# Binding the exposed strand and cysteine loop of a YgiT-type zinc finger

The surface to cover is an edge of a small Bacillaceae protein, the YgiT-type zinc finger protein. It joins an exposed β-strand, rich in charged and greasy side chains, to nearby loops that carry cysteines. Zinc fingers of this kind are named for the metal ion that such cysteines typically hold.

Target sequence: MNICPKCNHNGSTEEIKIERTHKMFNFEILVKNIPATICNECGYAEYLYPKELDFQLRDAYRTHTNCITFKLDK

The binder is a nanobody, numbered here sequentially along its chain rather than by an antibody scheme.

Starting binder sequence: QVQLVESGGGLVQPGGSLRLSCAASGSTARYKFRGWYRQAPGKQRELVAHISSRGYTEYADSVKGRFTISRDNAKNTVYLQMNSLKPEDTAVYYCNEVSLYSYSDDGYSFREYDSWGQGTQVTVSS

Folding the sequences together gives this model.
């Protein structure tokens, strides 16, 4: 079930929260509390909700907001 | 914070080989993902290869079979062996580390840092 999509090791992934600065052209956005998985074998990390993250980043860029906390809205 | 120093670039004929080195210092990150990127004039920086702390590797399709990334944990150094070099490999090669540092005592919350070396020029020309 917890098979790493990059290295295919079974049972080596765990859930973490990532705080990361994203560069959008000439504007930087800090996003806090991003749910992700990381593989203890190969180090591959993957966001659990990449489309929602992308939407929130684009929204923050439009409003010139440089710091947001990731949220699953409705 | 991580300091990355590249070396090993230079001028080489097509079909030749070079070995790039990237030494890291000051890293205390729980998770480290090290790699090489390259940027040719007028082009975007592109991934060449990644290596994990446990030795898992991944390569861009354009370099598979010709380039090998490796590491020496005792020296905290990552290498890129470049064989069968082509003119299209001409670029500035950058060492990169994406690292996750713990920022609370809950054991699962991390801040991501993206660290870059100064770059080393690789030129493949007759």
């Amino acid at each position: 079930m917890n098979i790493c999509p990059k290295c295919n090791h079974n049972g080596s992934t765990e859930e973490i929260k990532i705080e990361r600065t994203h560069k959008m052209f000439n504007f930087e956005i800090l996003v806090k509390n991003i749910p992700a998985t990381i593989c203890n074998e190969c180090g591959y990390a993957e966001y659990l909700y990449p489309k929602e993250l992308d939407f929130q980043l684009r929204d923050a860029y439009r409003t010139h907001t440089n710091c947001i906390t990731f949220k699953l809205d409705k | 914070q991580v300091q990355l120093v590249e070396s090993g670039g230079g001028l080489v004929q097509p079909g030749g080989s070079l070995r790039l080195s990237c030494a890291a210092s000051g890293s205390t990150a729980r998770y480290k993902f090290r790699g090489w990127y390259r940027q040719a004039p007028g082009k975007q920086r592109e991934l060449v290869a990644h290596i994990s702390s446990r030795g898992y590797t991944e390569y861009a399709d354009s370099v598979k079979g010709r380039f090998t990334i490796s590491r020496d944990n005792a020296k905290n150094t990552v290498y890129l062996q470049m064989n069968s070099l082509k003119p299209e490999d001409t670029a500035v090669y950058y060492c990169n580390e994406v690292s996750l540092y713990s920022y609370s005592d809950d054991g699962y919350s991390f801040r991501e840092y993206d660290s870059w070396g100064q770059g080393t020029q690789v030129t493949v020309s007759s």

Both the shapes and the binding verdicts below were computed, not measured. In the starting model, the third binder loop (CDR3) lay along target strand residues Ile16 to Arg20. There, binder Tyr108, Phe110 and Glu112 paired with the strand through their backbones, while binder Arg111 and Glu112 formed salt bridges with target Glu19 and Arg20. The first two loops covered the other side: binder Tyr31 sat on target Ile38, Tyr56 on target Cys7 and Cys42, Arg54 bridged to target Glu41, and Glu58 to target Lys6.

Each variant was built from the working design, meaning the best predicted binder up to that point.

## Serine 52 to valine, phenylalanine 110 to valine

Binder Ser52, in CDR2, touched target Cys42 and hydrogen-bonded to its backbone. Binder Phe110, in CDR3, packed against target Ile16 while its backbone paired with target Lys17 and Glu19. Both became valine.

The variant was a poorer predicted binder, and the working design stayed as it was. The model gave no dependable placement, so new contacts could not be read. Valine cannot make a side-chain hydrogen bond and is smaller than phenylalanine, so either mutation may have contributed; the pair was not separated.

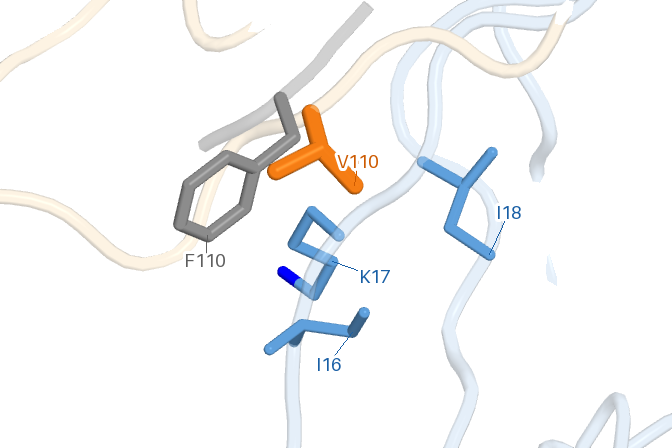
Binder phenylalanine 110 to valine beside target Ile16, Lys17 and Ile18, with the old side chain in gray, the new one in orange and the target's residues in blue. Only one of the repeated predictions is pictured each time, with dashes for its possible hydrogen bonds; the discussion ignores those that don't recur across predictions.

## Tyrosine 56 to lysine, phenylalanine 110 to isoleucine

Binder Tyr56, in CDR2, lay against target Cys7 and Cys42. Its replacement was lysine, while Phe110, still in contact with target Ile16, became isoleucine.

Predicted affinity decreased, and neither mutation was kept. Again the placement was too uncertain to interpret. Each change removed an aromatic ring from the interface, which is a plausible cause, though the two effects cannot be told apart.

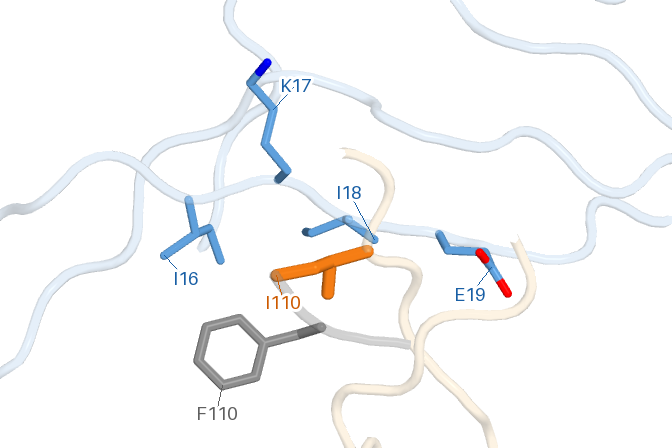
Binder phenylalanine 110 to isoleucine, laid onto the earlier design's pose, near target Ile16, Lys17, Ile18 and Glu19.

## Glutamate 112 to tyrosine

Binder Glu112, near the end of CDR3, paired with the backbone of target Glu19, packed on target Arg20 and formed a salt bridge with it. This variant put tyrosine there and changed nothing else.

It was a better predicted binder and became the working design. Tyr112 kept the backbone pairing and the packing on target Arg20 but gave up the salt bridge. Elsewhere, binder Tyr31 now touched target Asn40, and binder Phe33 touched target Ile38. Those added contacts may have outweighed the lost charge pair, though the contacts alone do not settle it.

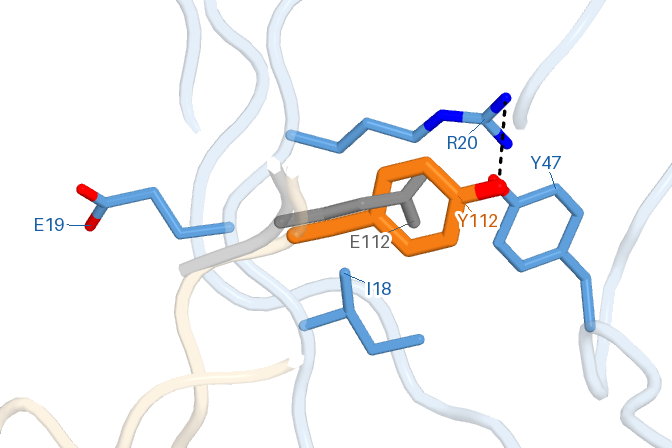
Binder glutamate 112 to tyrosine, with target Ile18, Glu19, Arg20 and Tyr47.

## Phenylalanine 33 to tryptophan

Binder Phe33, in CDR1, rested on target Ile38, Cys42 and Gly43. Tryptophan offered a larger ring system with a polar N–H.

Predicted affinity was about the same, so the working design kept phenylalanine. Trp33 packed on target Cys42 and hydrogen-bonded to its backbone, but the packing on target Ile38 and Gly43 was gone, as was a hydrogen bond from binder Ser52 to the backbone of target Glu41. Gains and losses probably balanced.

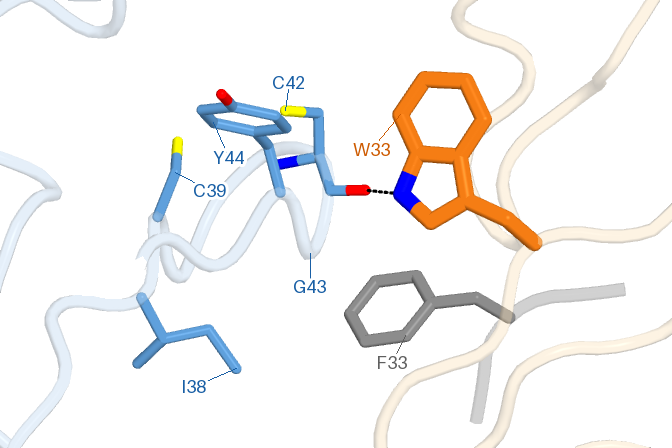
Binder phenylalanine 33 to tryptophan, with target Ile38, Cys39, Cys42, Gly43 and Tyr44.

## Phenylalanine 33 to tryptophan, tyrosine 103 to isoleucine, phenylalanine 110 to tyrosine

The tryptophan returned with two CDR3 mutations. Phe33 still covered target Ile38, Cys42 and Gly43; binder Tyr103 packed on target Glu19; and Phe110 held its place on target Ile16 with its backbone paired to the strand.

This combination was a better predicted binder, and all three mutations were carried forward. Trp33 packed on target Lys6 and Cys42 and hydrogen-bonded to the backbone of Cys42. Ile103 stayed on target Glu19, and Tyr110 preserved every listed contact of Phe110. Nearby, binder Tyr56 gained a hydrogen bond to target Glu41, while binder Tyr31 lost one to target Glu14. Since tryptophan alone had made little difference, the gain seems to have needed one or both of its partners, but which one is unknown.

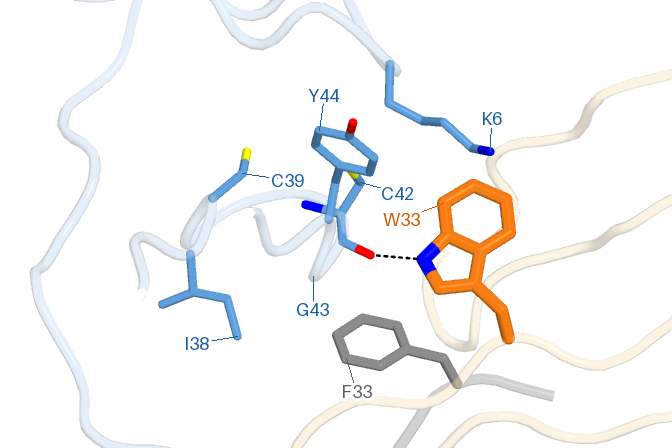
Binder phenylalanine 33 to tryptophan in the triple variant, with target Lys6, Ile38, Cys39, Cys42, Gly43 and Tyr44.

## Valine 98 to asparagine, tyrosine 108 to arginine

Binder Val98, at the start of CDR3, had no steady contact with the target. Binder Tyr108 was joined to target Lys17 by backbone pairing. They became asparagine and arginine.

Predicted affinity increased, and both mutations entered the working design. Yet the listed contacts did not move: Asn98 still touched nothing steadily, and Arg108 kept the same backbone pairing. The contacts do not explain the improvement, nor can it be assigned to one mutation.

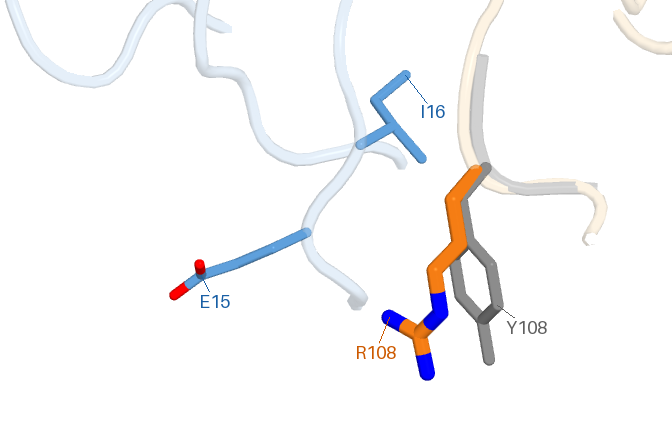
Binder tyrosine 108 to arginine, with target Glu15 and Ile16.

## Tyrosine 56 to phenylalanine, tyrosine 112 to glutamate

By now binder Tyr56 packed on target Cys7, Glu41 and Cys42 and hydrogen-bonded to Glu41. Binder Tyr112 paired with target Glu19 through its backbone and packed on target Arg20. This variant removed the hydroxyl at 56 and restored the original glutamate at 112.

The result was a predicted binder of about the same strength, and the working design was left alone. Phe56 kept its packing and reached target His9, but lost the hydrogen bond. Glu112 kept its earlier contacts and added a hydrogen bond to target Tyr47. The lost and gained polar contacts may roughly have cancelled.

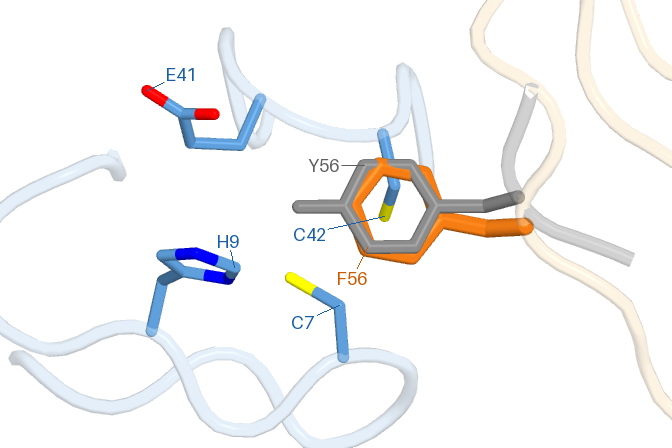
Binder tyrosine 56 to phenylalanine, with target Cys7, His9, Glu41 and Cys42.

## Tyrosine 31 to serine, tyrosine 110 to valine, tyrosine 112 to histidine

Three binder tyrosines changed together. Tyr31 packed on target Ile38, Asn40 and Gly43 and hydrogen-bonded to Asn40; Tyr110 sat on target Ile16; Tyr112 lay on target Arg20. The last two also paired with the strand through their backbones.

This was a much poorer predicted binder, and nothing was kept. Ser31 held only target Gly43, through packing and a hydrogen bond to its backbone. Val110 kept its backbone pairing but swapped target Ile16 for Ile18, and His112 still met target Arg20, now also by a hydrogen bond. The smaller side chains at 31 and 110 probably gave up useful packing, though the three mutations were not separated.

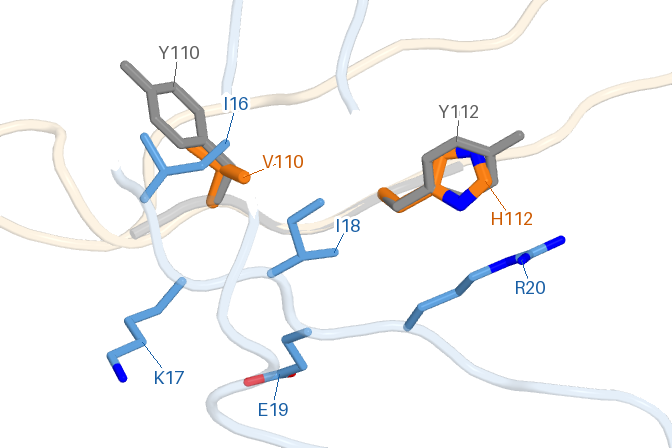
Binder tyrosine 110 to valine and tyrosine 112 to histidine, with target Ile16, Lys17, Ile18, Glu19 and Arg20.

## Serine 53 to asparagine, tyrosine 56 to phenylalanine, tyrosine 112 to glutamate

The earlier pair at 56 and 112 came back with one addition in CDR2: binder Ser53, which had no steady target contact, became asparagine. Tyr56 still covered target Cys7, Glu41 and Cys42, with its hydrogen bond to Glu41, and Tyr112 still lay on target Arg20.

Here predicted affinity increased, and all three mutations were carried forward. Phe56 retained the packing. Glu112 formed a salt bridge with target Arg20 and a hydrogen bond to target Tyr47, and binder Arg54 exchanged its salt bridge with target Glu41 for a hydrogen bond to the backbone of target Asn40. Asn53 was the only difference from the pair that had made no gain, so it appears to have tipped the balance in that setting. It touched nothing steadily itself, and the contacts do not show how it helped.

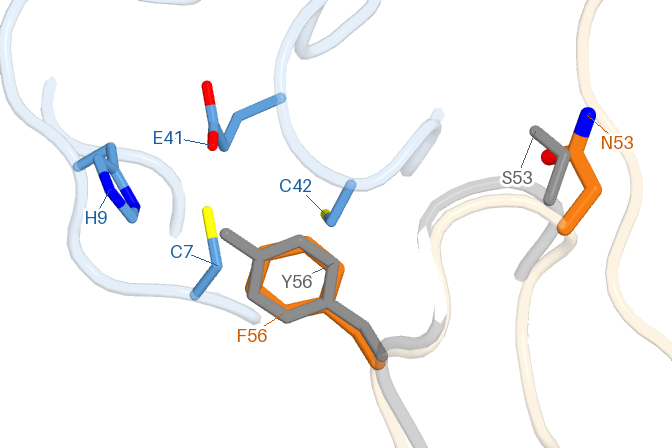
Binder tyrosine 56 to phenylalanine and serine 53 to asparagine, with target Cys7, His9, Glu41 and Cys42.

## Isoleucine 103 to glutamine

Binder Ile103, in CDR3, packed on target Glu19. Glutamine made this position polar without adding charge.

Predicted affinity hardly changed, and isoleucine remained. Gln103 made only marginal contact with target Glu19, which suggests that this packing contributed little.

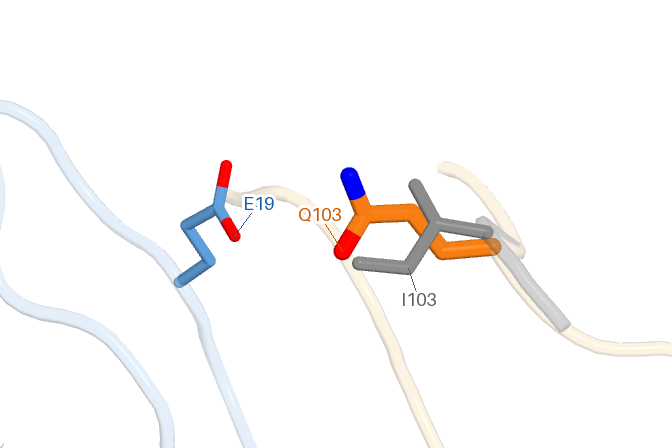
Binder isoleucine 103 to glutamine, with target Glu19.

## Alanine 29 to glycine, tryptophan 33 to phenylalanine, glutamate 58 to aspartate

Binder Ala29 had no steady target contact. Trp33 packed on target Cys42 and Gly43 and hydrogen-bonded to the backbone of Gly43, while binder Glu58 packed on target Lys6 and held it in a salt bridge.

The triple variant was a much poorer predicted binder and was set aside. Phe33 packed on target Gly43 and Tyr44 but lost the hydrogen bond, which its hydrocarbon side chain could not make. Asp58 kept both contacts with target Lys6, and Gly29 remained out of contact. Binder Tyr31 also came away from target Ile38 and Gly43. No single mutation can be blamed.

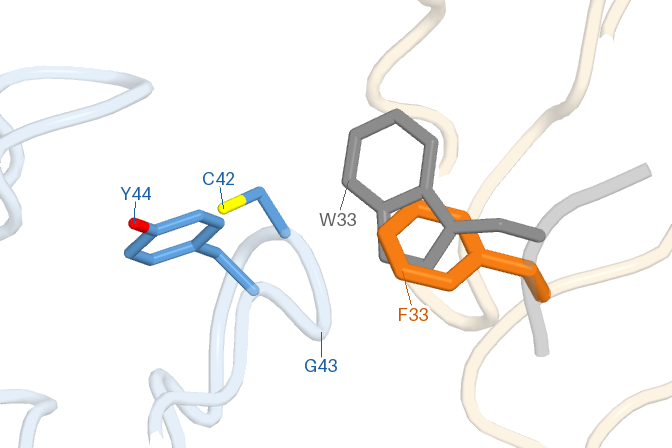
Binder tryptophan 33 to phenylalanine, with target Cys42, Gly43 and Tyr44.

## Phenylalanine 56 to valine, serine 109 to asparagine, tyrosine 110 to glutamine

Binder Phe56 covered target Cys7, Glu41 and Cys42; Ser109 only grazed target Lys17; and Tyr110 packed on target Ile16 above its backbone pairing.

Predicted affinity dropped sharply, leaving the working design unchanged. No trustworthy placement emerged, so the new contacts are unknown. The loss of two aromatic rings is a likely contributor, though the mutations came as a set.

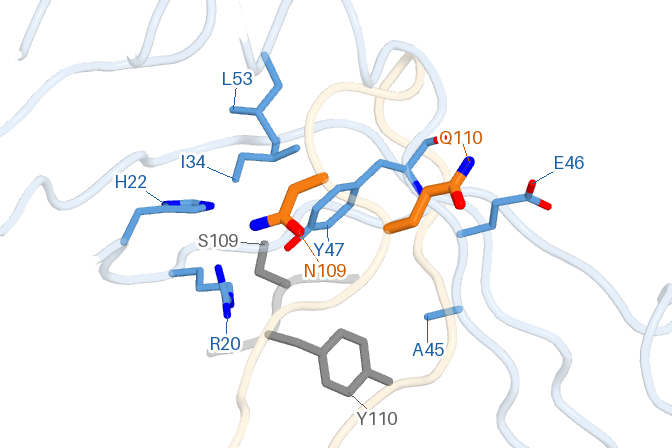
Binder tyrosine 110 to glutamine and serine 109 to asparagine, laid onto the earlier design's pose, with target Arg20, His22, Ile34, Ala45, Glu46, Tyr47 and Leu53.

## Tyrosine 110 to isoleucine

This variant tested position 110 alone. Tyr110 packed on target Ile16, with its backbone paired to target Lys17 and Glu19; isoleucine kept the greasy character but not the ring or hydroxyl.

It was a much poorer predicted binder, so tyrosine stayed. Ile110 actually touched both target Ile16 and Ile18 and kept the backbone pairing. The losses lay around it: Trp33's hydrogen bond to target Gly43, Glu58's packing on target Lys6, and binder Leu100's packing on target Ile18. An aromatic side chain here may help hold the wider interface together.

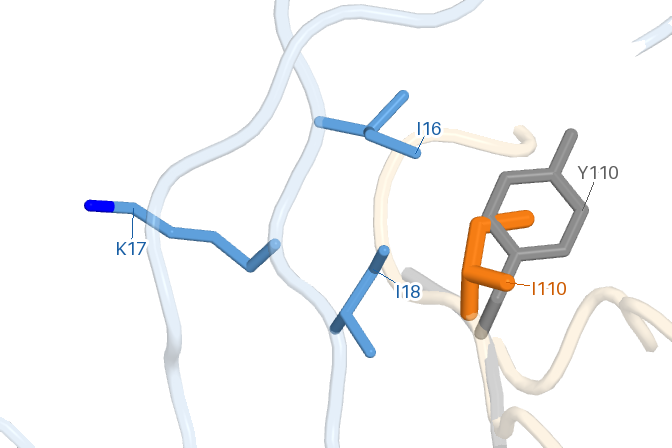
Binder tyrosine 110 to isoleucine, with target Ile16, Lys17 and Ile18.

## Phenylalanine 56 to lysine, tyrosine 110 to asparagine

Phe56 still lay over target Cys7, Glu41 and Cys42, and Tyr110 over target Ile16. Lysine and asparagine replaced both rings with polar side chains.

Predicted affinity again fell steeply, and neither mutation was adopted. The binder shifted in the model. Lys56 had no steady contact; Asn110 kept the backbone pairing and added a side-chain hydrogen bond to the backbone of target Lys17, but lost target Ile16. Binder Tyr31 and Trp33 also lost packing. Polar side chains were probably poor substitutes for the rings, with the two effects still entangled.

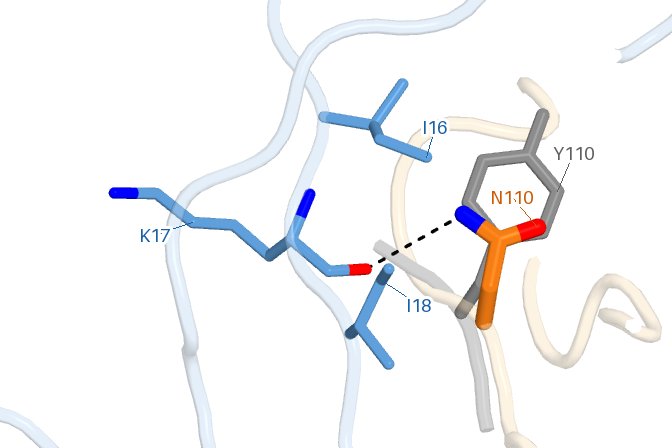
Binder tyrosine 110 to asparagine, with target Ile16, Lys17 and Ile18.

## Tyrosine 31 to arginine, phenylalanine 56 to tryptophan

Tyr31 packed on target Ile38, Asn40 and Gly43, and Phe56 on target Cys7, Glu41 and Cys42. One mutation brought in positive charge, the other a bulkier ring system.

The pair made a much poorer predicted binder and was not kept. Arg31 held target Ile38 and Gly43 and hydrogen-bonded to the backbone of Gly43. Trp56 stayed on target Cys7 and Cys42 and hydrogen-bonded to the backbone of Glu41. With so many contacts retained, the contacts do not explain the size of the fall.

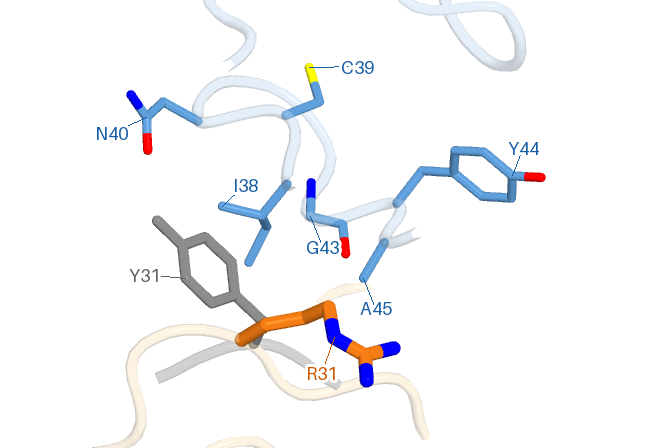
Binder tyrosine 31 to arginine, with target Ile38, Cys39, Asn40, Gly43, Tyr44 and Ala45.

## Glutamate 112 to aspartate

Glu112 paired with the backbone of target Glu19, packed on and bridged to target Arg20, and hydrogen-bonded to target Tyr47. Aspartate carried the same charge on a shorter side chain.

This single mutation made a much poorer predicted binder, and glutamate remained. The model found no reliable placement. The shorter side chain may not have reached its partners as well, but no new contacts were available to confirm that.

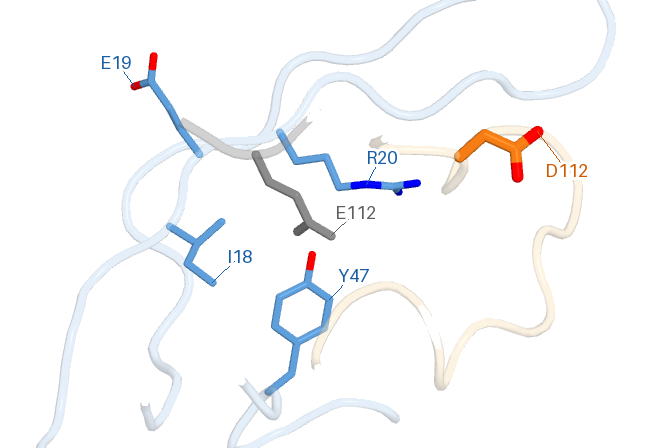
Binder glutamate 112 to aspartate, laid onto the earlier design's pose, with target Ile18, Glu19, Arg20 and Tyr47.

## The best design and what this target wants

The best predicted binder was the working design set by asparagine 53, phenylalanine 56 and glutamate 112. It also carried tryptophan 33, asparagine 98, isoleucine 103, arginine 108 and tyrosine 110, and its predicted affinity was far above the starting binder's.

Final binder sequence: QVQLVESGGGLVQPGGSLRLSCAASGSTARYKWRGWYRQAPGKQRELVAHISNRGFTEYADSVKGRFTISRDNAKNTVYLQMNSLKPEDTAVYYCNENSLYSISDDGRSYREYDSWGQGTQVTVSS

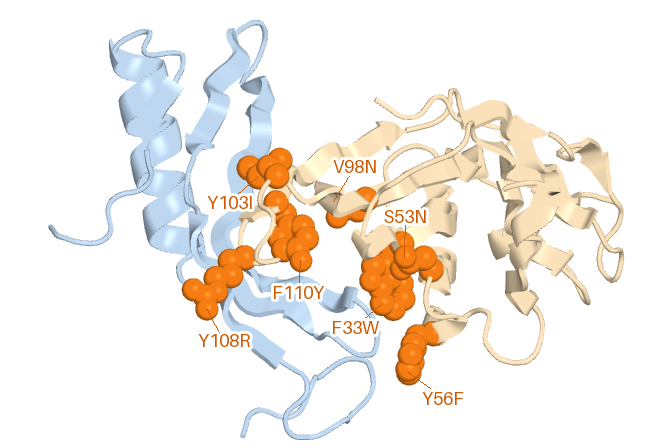
The whole final complex, with the target in pale blue, the binder in pale orange and the side chains that differ from the start shown as orange spheres.

Along the target strand, the predictions favored an aromatic side chain at binder position 110, over target Ile16. Isoleucine alone was much worse than tyrosine, and valine, glutamine and asparagine appeared only in losing combinations. Tyrosine and phenylalanine were never compared in isolation. Backbone pairing was not enough, since it survived in variants that fared badly.

At position 112, glutamate suited target Arg20 and Tyr47, and shortening it to aspartate was costly. Tyrosine also worked there in earlier backgrounds, so a negative charge was not the only solution. Position 103 was forgiving. Arg111, which bridged to target Glu19, was never varied and is best preserved.

Over the cysteine loop, position 56 favored phenylalanine or tyrosine against target Cys7 and Cys42. Lysine, valine and tryptophan there all belonged to losing combinations, so their individual costs are uncertain. The same caution applies to keeping Tyr31, Ser52 and Glu58, which faced target Ile38, Cys42 and Lys6 respectively. Tryptophan at 33 belonged to the best design, but matched phenylalanine when first tested alone.

The mutations at 53, 98 and 108 accompanied gains that the contacts could not explain, so they are worth keeping without a firm rule. Above all, the predictions advise against trading the rings at 56 and 110 for small or polar side chains, and against shortening the acid at 112.